# Designing a minibinder for a Devosia DUF427 protein

The target is a DUF427 domain-containing protein from Devosia.

Target sequence: MQPHSKTSDFTIAPVEGRVHIVVDDAQIIDSRRALRLERPGAPARIYVPMEDIRSDLLLATDERRQTELGEVHLYTVRTATATVENAAEYVSEPAPGVETLRDHVHFLDDKARCEISPV

Starting binder sequence: GRLPDMTEAEVREYERAVYRELRRRVSRRTARAAMVKVRRAVATVREVAAERGEPFRLTFEIKELSSGWLMLIQPTARFGGVVPVPGPNAR

Here is the predicted structure of the unmutated complex.
């Protein structure tokens, strides 16, 4: 049984510009290939390709969750000064309708600062 | 405890195996660049394992991405390092 996941209401579009994501004063990503996900009644989310992330700061965890977007795998960010547990969601197996999010990562709003600037 | 931590010789052999598998997929230049990141990830995973009191013994897995590969460097199923590696189409 599918969760209540009418992804036909979701909008996924490229972000215009560069996306910088900072965790604990460390720049995790500088990407021009980010996607914006918009869902009714929810704040927009930014997803960046896993390939664009500074991998030396990421740790895969054993936490996986089934969500309205499909299966996500949680990642921890480790900087020189801090470990931010479960800071990011990697979309490993996207649900039907949001396949373009495969292998993209969303950094949680309360754990990361995301800035978008013009190209 | 259970299994002893990997020796430095075992880490070198592990890294050689990783390089060999990368070379099946990418150029020598790309594989060598990735190995810099792999060695850093190994060091990080070793540090985290020590902090958590977990054994330091490594495996790896390579997952295909849309424009390359993602290498997972795992001492256990509970955590691991990650290294994205660009593929031929990433140029």
């Amino acid at each position: 049984m599918q969760p209540h996941s009418k992804t036909s209401d979701f909008t996924i579009a490229p972000v215009e510009g560069r996306v910088h994501i900072v965790v604990d004063d460390a720049q995790i990503i500088d990407s021009r290939r980010a996607l914006r996900l918009e869902r009714p009644g929810a704040p927009a989310r930014i997803y960046v390709p896993m390939e664009d992330i500074r991998s030396d700061l990421l740790l895969a965890t054993d936490e996986r969750r089934q969500t309205e977007l499909g299966e996500v795998h949680l990642y921890t960010v480790r900087t020189a000064t801090a470990t931010v547990e479960n800071a990011a969601e990697y979309v490993s197996e996207p649900a039907p309708g949001v396949e373009t999010l495969r292998d993209h990562v969303h950094f949680l709003d309360d754990k990361a600062r995301c800035e978008i600037s013009p190209v | 405890g259970r299994l002893p931590d990997m020796t430095e010789a075992e880490v070198r052999e592990y890294e050689r195996a990783v390089y060999r598998e990368l070379r099946r997929r990418v150029s020598r230049r790309t594989a060598r660049a990735a190995m810099v990141k792999v060695r850093r990830a190994v060091a990080t995973v070793r540090e985290v394992a020590a902090e958590r009191g977990e054994p330091f013994r490594l495996t790896f897995e390579i997952k295909e991405l849309s424009s390359g590969w993602l290498m997972l460097i795992q001492p256990t199923a509970r955590f691991g390092g990650v290294v994205p590696v660009p593929g031929p189409n990433a140029r």

All structures and changes in binding described here are predicted, not measured.

## Step 1

Are lysine in place of Glu47 and isoleucine in place of Leu70 likely to improve, impair or maintain binding? They likely impair it severely, leaving no reliable bound structure. The binder's helical Glu47 forms a salt bridge with target Arg78, and its strand residue Leu70 rests on target Met50. Lysine may repel the arginine, but either mutation could be responsible.

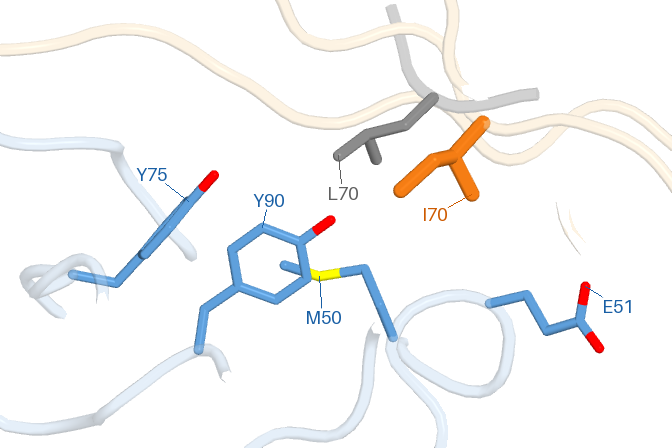
Isoleucine in place of Leu70 near target Met50 and Tyr90, with the old side chain gray, the new one orange and target residues blue. Here and below, any dashes link polar atoms that lie close in one sampled model; the discussion ignores those that don't recur across predictions.

## Step 2

Would tyrosine in place of Phe79 be worth keeping? Not especially; predicted binding barely changes. Phenylalanine, on the binder's third strand, only grazes target Ala60 and Thr61. Tyrosine lies against target Leu59, Thr61 and Thr76 and hydrogen-bonds to Glu85, yet these contacts bring no evident gain. The starting binder remains the working design.

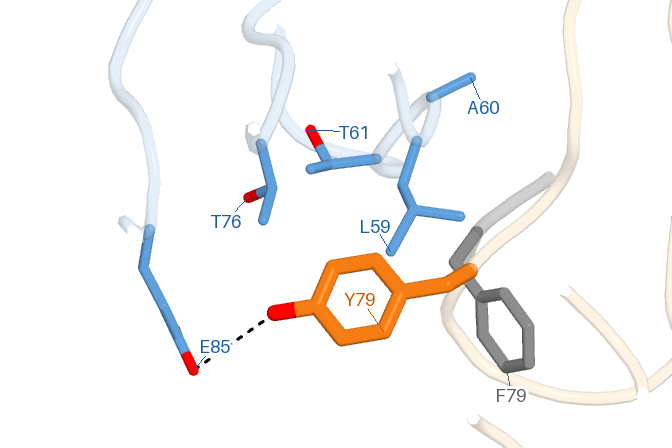
Tyrosine in place of Phe79, with target Leu59, Thr61, Thr76 and Glu85.

## Step 3

Would arginine in place of Ala33 and glycine in place of Arg78 make the binder bind any differently? Yes, more strongly in the prediction, and both enter the working design. Helical position 33 makes no lasting target contact either way. In the binder's loop, Arg78 leans on target Asp62 and bonds to its backbone, whereas glycine only brushes it. Elsewhere, binder Lys63 gains a hydrogen bond to target Ser92, and binder Leu70 and Phe79 gain packing. A more flexible loop may help the strands settle, though neither mutation is tested alone.

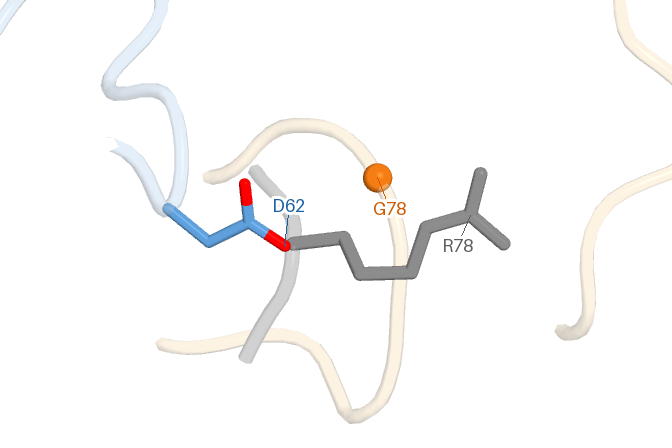
Glycine in place of Arg78, with target Asp62.

## Step 4

Does isoleucine in place of Val82 at least match the working design? No, its predicted binding falls short. The larger third-strand side chain adds target Met50 to valine's contacts with Leu58 and Tyr75. However, binder Lys63 loses its hydrogen bonds to target Tyr90 and Ser92 and its salt bridge with Asp103, which may outweigh the packing.

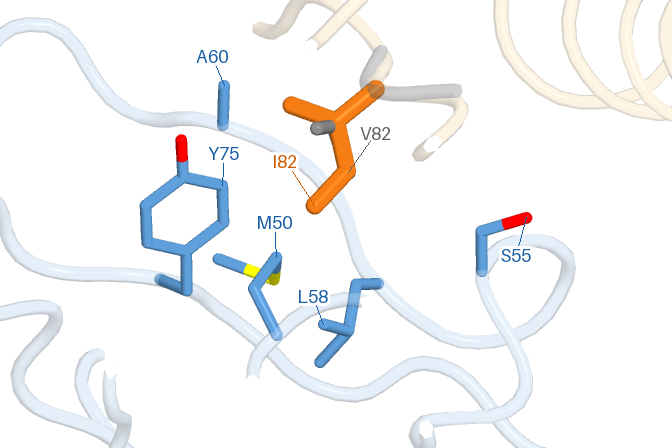
Isoleucine in place of Val82, with target Met50, Leu58 and Tyr75.

## Step 5

Do histidine in place of Trp69 and isoleucine in place of Val82 make a weaker binder? No, a stronger one by prediction, and both are kept. On the second strand, tryptophan has no stable target contact, while histidine sits against target Glu51. Ile82 touches target Met50, Ser55, Leu58 and Tyr75. Binder Leu65 and Met71 also reach Met50, and Lys63 keeps its links to target Tyr90 and Asp103. Since isoleucine alone does worse, histidine makes the difference, perhaps because a smaller, polar ring suits the acidic neighbor.

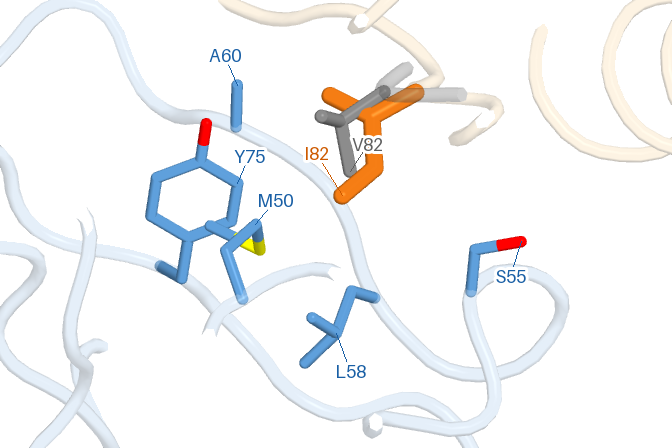
Isoleucine in place of Val82, with target Met50, Ser55, Leu58 and Tyr75.

## Step 6

Are arginine in place of Phe79 and valine in place of Ile82 likely to improve, impair or maintain binding? They likely impair it. Arginine gains a salt bridge with target Glu85, but valine gives up target Ser55 and Leu58 while picking up Ala60. Binder Gly78 also loses a backbone hydrogen bond to target Asp62. The new charge pair apparently cannot offset these losses.

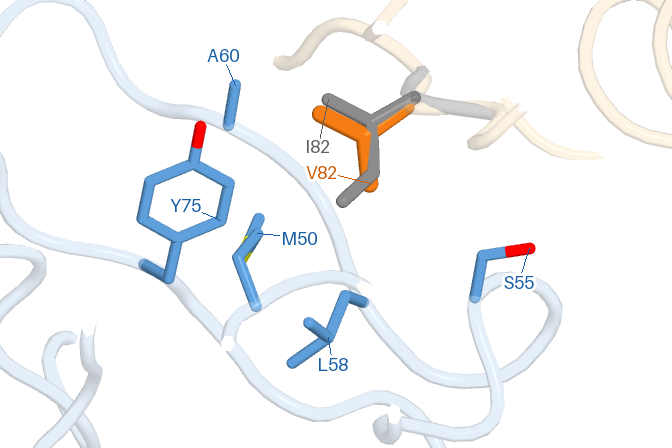
Valine in place of Ile82, with target Ser55, Leu58 and Ala60.

## Step 7

Would isoleucine in place of Val45 and asparagine in place of Gly80 be worth adopting? No, predicted binding declines sharply. Helical position 45 loses its faint touch on target Leu59. Asparagine keeps glycine's backbone hydrogen bond to target Ala60 and presses against that residue, while binder Lys63 and Gly78 lose their links to target Asp103 and Asp62. A side chain at 80 may crowd the paired strands, although its effect is not isolated.

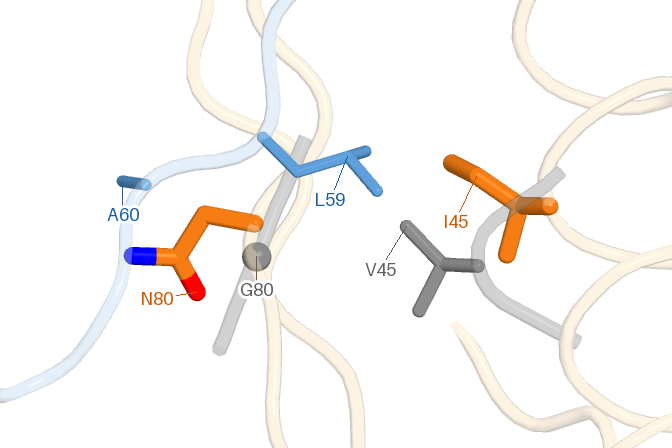
Asparagine in place of Gly80 and isoleucine in place of Val45, with target Leu59 and Ala60.

## Step 8

Would alanine in place of both Leu65 and Pro84 change how the binder binds? Yes, it is expected to bind far more weakly, and no dependable complex emerges. Leu65, on the first strand, covers target Met50 and Asp103; Pro84, on the third, meets target Glu51 and Ser55. Shrinking both probably removes too much packing.

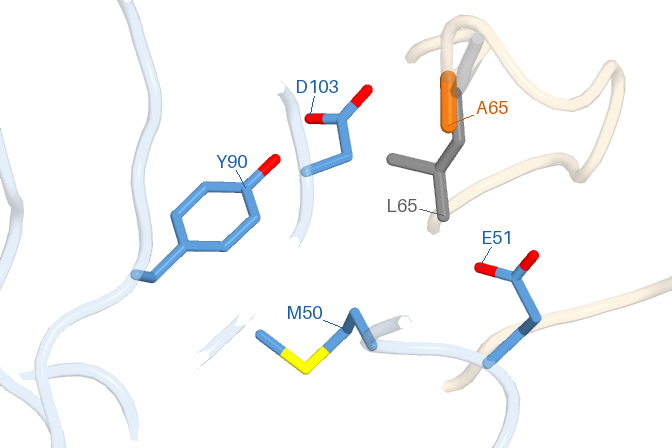
Alanine in place of Leu65, with target Met50 and Asp103.

## Step 9

Does a variant with tyrosine in place of Glu47 and methionine in place of Leu65 hold its own against the working design? No, it is predicted to fall far short. Tyrosine lies against target Arg78 but cannot form a salt bridge. Methionine keeps leucine's partners, target Met50 and Asp103. The contacts alone do not explain so large a drop.

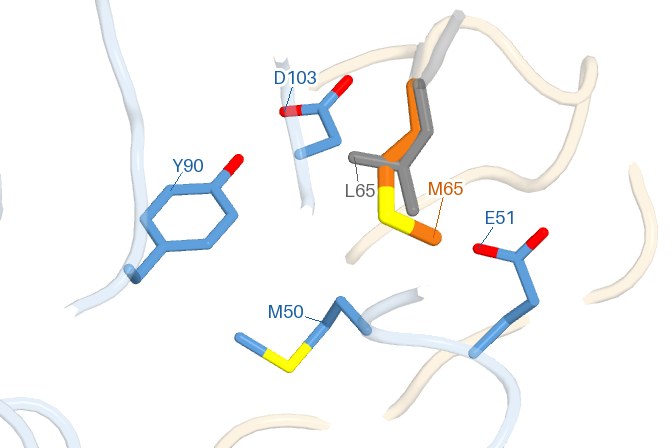
Methionine in place of Leu65, with target Met50 and Asp103.

## Step 10

Do proline in place of Ser67 and methionine in place of Gly80 weaken the binder? Yes, greatly in the prediction, which finds no convincing bound arrangement. Proline cannot supply the loop serine's hydrogen bond to target Glu51, and methionine adds bulk where the binder's backbone pairs with target Ala60. Either could be the cause.

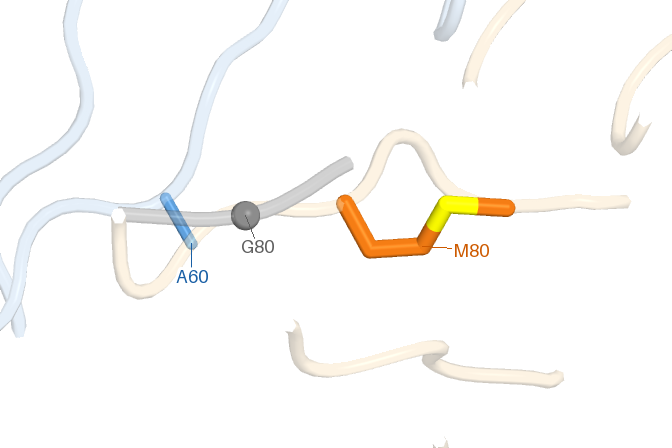
Methionine in place of Gly80, laid onto the earlier design's pose, with target Ala60.

## Step 11

Is valine in place of Pro84 likely to improve, impair or maintain binding? It likely improves it, and joins the working design. Valine keeps proline's contact with target Glu51 and drops the one with Ser55, so added contacts are not the explanation. An ordinary, unconstrained backbone may suit this strand better than proline's ring.

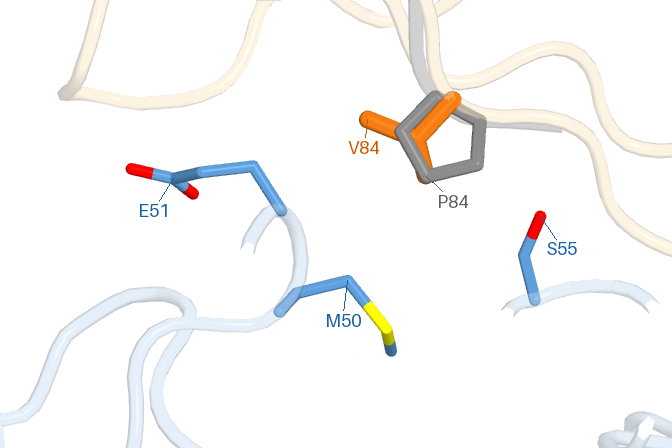
Valine in place of Pro84, with target Glu51 and Ser55.

## Step 12

Would alanine in place of Leu65 and isoleucine in place of Phe79 be worth keeping? No, modelled binding declines. Alanine still touches target Asp103 but no longer reaches Met50. Isoleucine settles on target Leu59, which phenylalanine only skims, and binder Ile82 loses target Ser55. Lost cover on Met50 is a plausible cause, though the mutations come together.

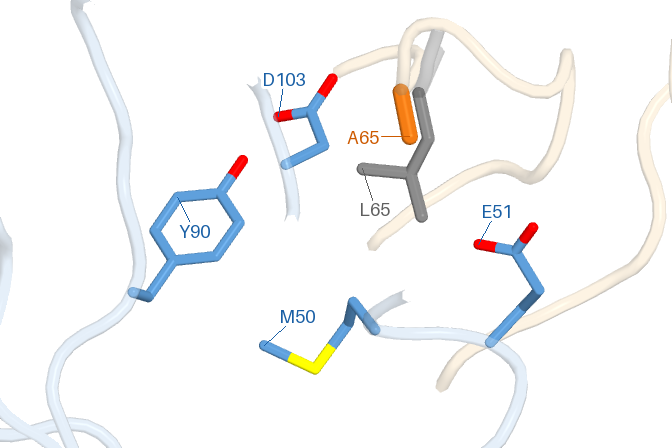
Alanine in place of Leu65, with target Met50 and Asp103.

## Step 13

Would histidine in place of Val83 alter binding? Yes, the binder is predicted to bind much more weakly. Both side chains scarcely meet target Ser55, but the binder's helical Val48 loses its hold on target Leu59. The effect may be indirect, with histidine disturbing how the binder's third strand sits against its own helix.

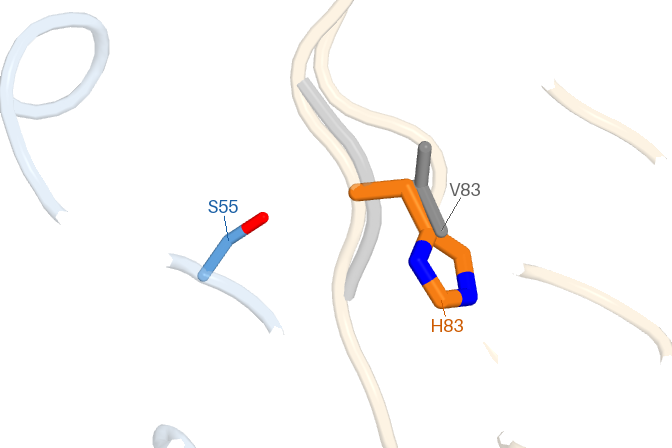
Histidine in place of Val83, with target Ser55.

## Step 14

Is phenylalanine in place of Leu65 at least as good as the working design? No, it falls short in the prediction. The ring keeps target Met50 and Asp103 and adds Glu51, but neighboring binder Ser66 loses a hydrogen bond to Asp103. The extra bulk may displace that loop.

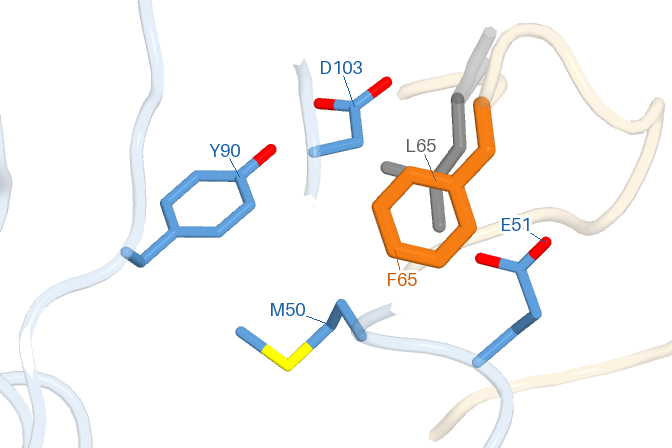
Phenylalanine in place of Leu65, with target Met50, Glu51 and Asp103.

## Step 15

Do proline in place of Ile82 and arginine in place of Asn89 make a weaker binder? Yes, it is expected to be weaker. Proline retains target Leu58 and Tyr75 and makes a backbone hydrogen bond to Ser55, but loses Met50. Binder Ser66 also loses a hydrogen bond to target Asp103. Loop position 89 has no steady partner with either residue, so proline is the likelier cause.

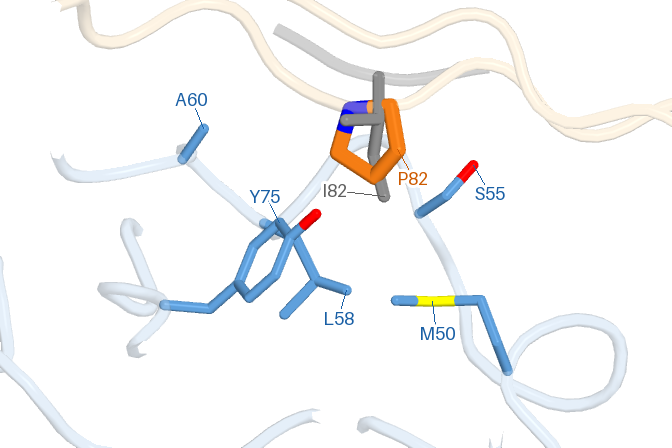
Proline in place of Ile82, with target Met50, Ser55, Leu58 and Tyr75.

## Step 16

Is leucine in place of Val84 likely to improve, impair or maintain binding? It likely maintains it. The longer side chain reaches target Met50 as well as Glu51, without evident benefit, so valine stays.

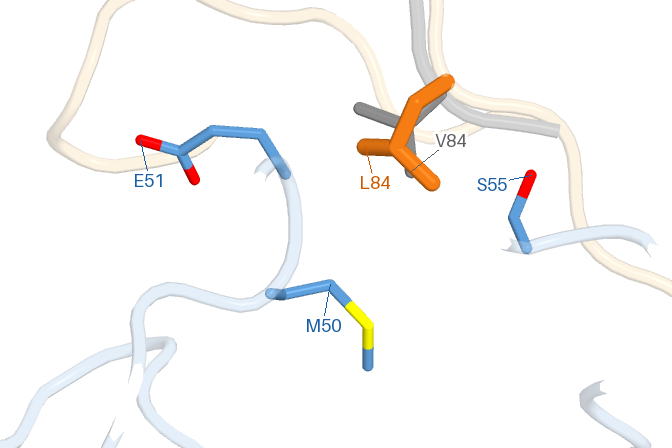
Leucine in place of Val84, with target Met50 and Glu51.

## Step 17

Would aspartate in place of Glu47 be worth adopting? Not especially; computed binding hardly moves, and glutamate stays. The shorter acid barely reaches target Arg78, so this salt bridge seems dispensable, perhaps because the binder's own Glu51 also pairs with that arginine.

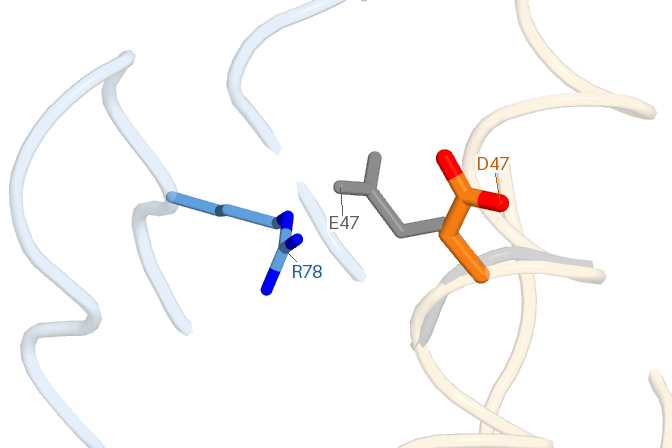
Aspartate in place of Glu47, with target Arg78.

## What this target wants

The best design, reached in step 11, carries Arg33, His69, Gly78, Ile82 and Val84. It is predicted to bind far better than the starting binder, with a confidently modelled interface.

Final binder sequence: GRLPDMTEAEVREYERAVYRELRRRVSRRTARRAMVKVRRAVATVREVAAERGEPFRLTFEIKELSSGHLMLIQPTAGFGGIVVVPGPNAR

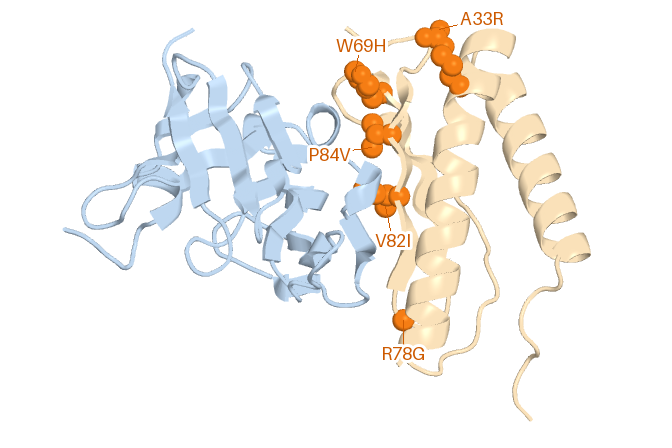
The final complex, with the target pale blue, the binder pale orange and side chains that differ from the start as orange spheres.

The predictions favor medium-sized hydrophobic side chains around target Met50, Leu58 and Tyr75: binder Leu65, Met71 and Ile82, the last accompanied by His69. At binder position 84, valine or leucine is preferred to proline. Binder Gly80 pairs its backbone with target Ala60, and both variants that replace it fare very poorly, though each carries a second mutation.

Polar contacts surround this packing. Binder Lys63 and Ser66 hold target Asp103, and binder Ser67 bonds to target Glu51. On the helix, binder Val48 rests on target Leu59, binder Arg52 pairs with target Glu85, and binder Glu47 and Glu51 face target Arg78, with either acid tolerated at 47.

The predictions argue against phenylalanine at 65 and histidine at 83 and, less directly, against alanine or methionine at 65, proline at 82 and losing the acid at 47. Extra contacts at 79 show no benefit, and added bulk is disfavored where it costs bonds to target Asp103.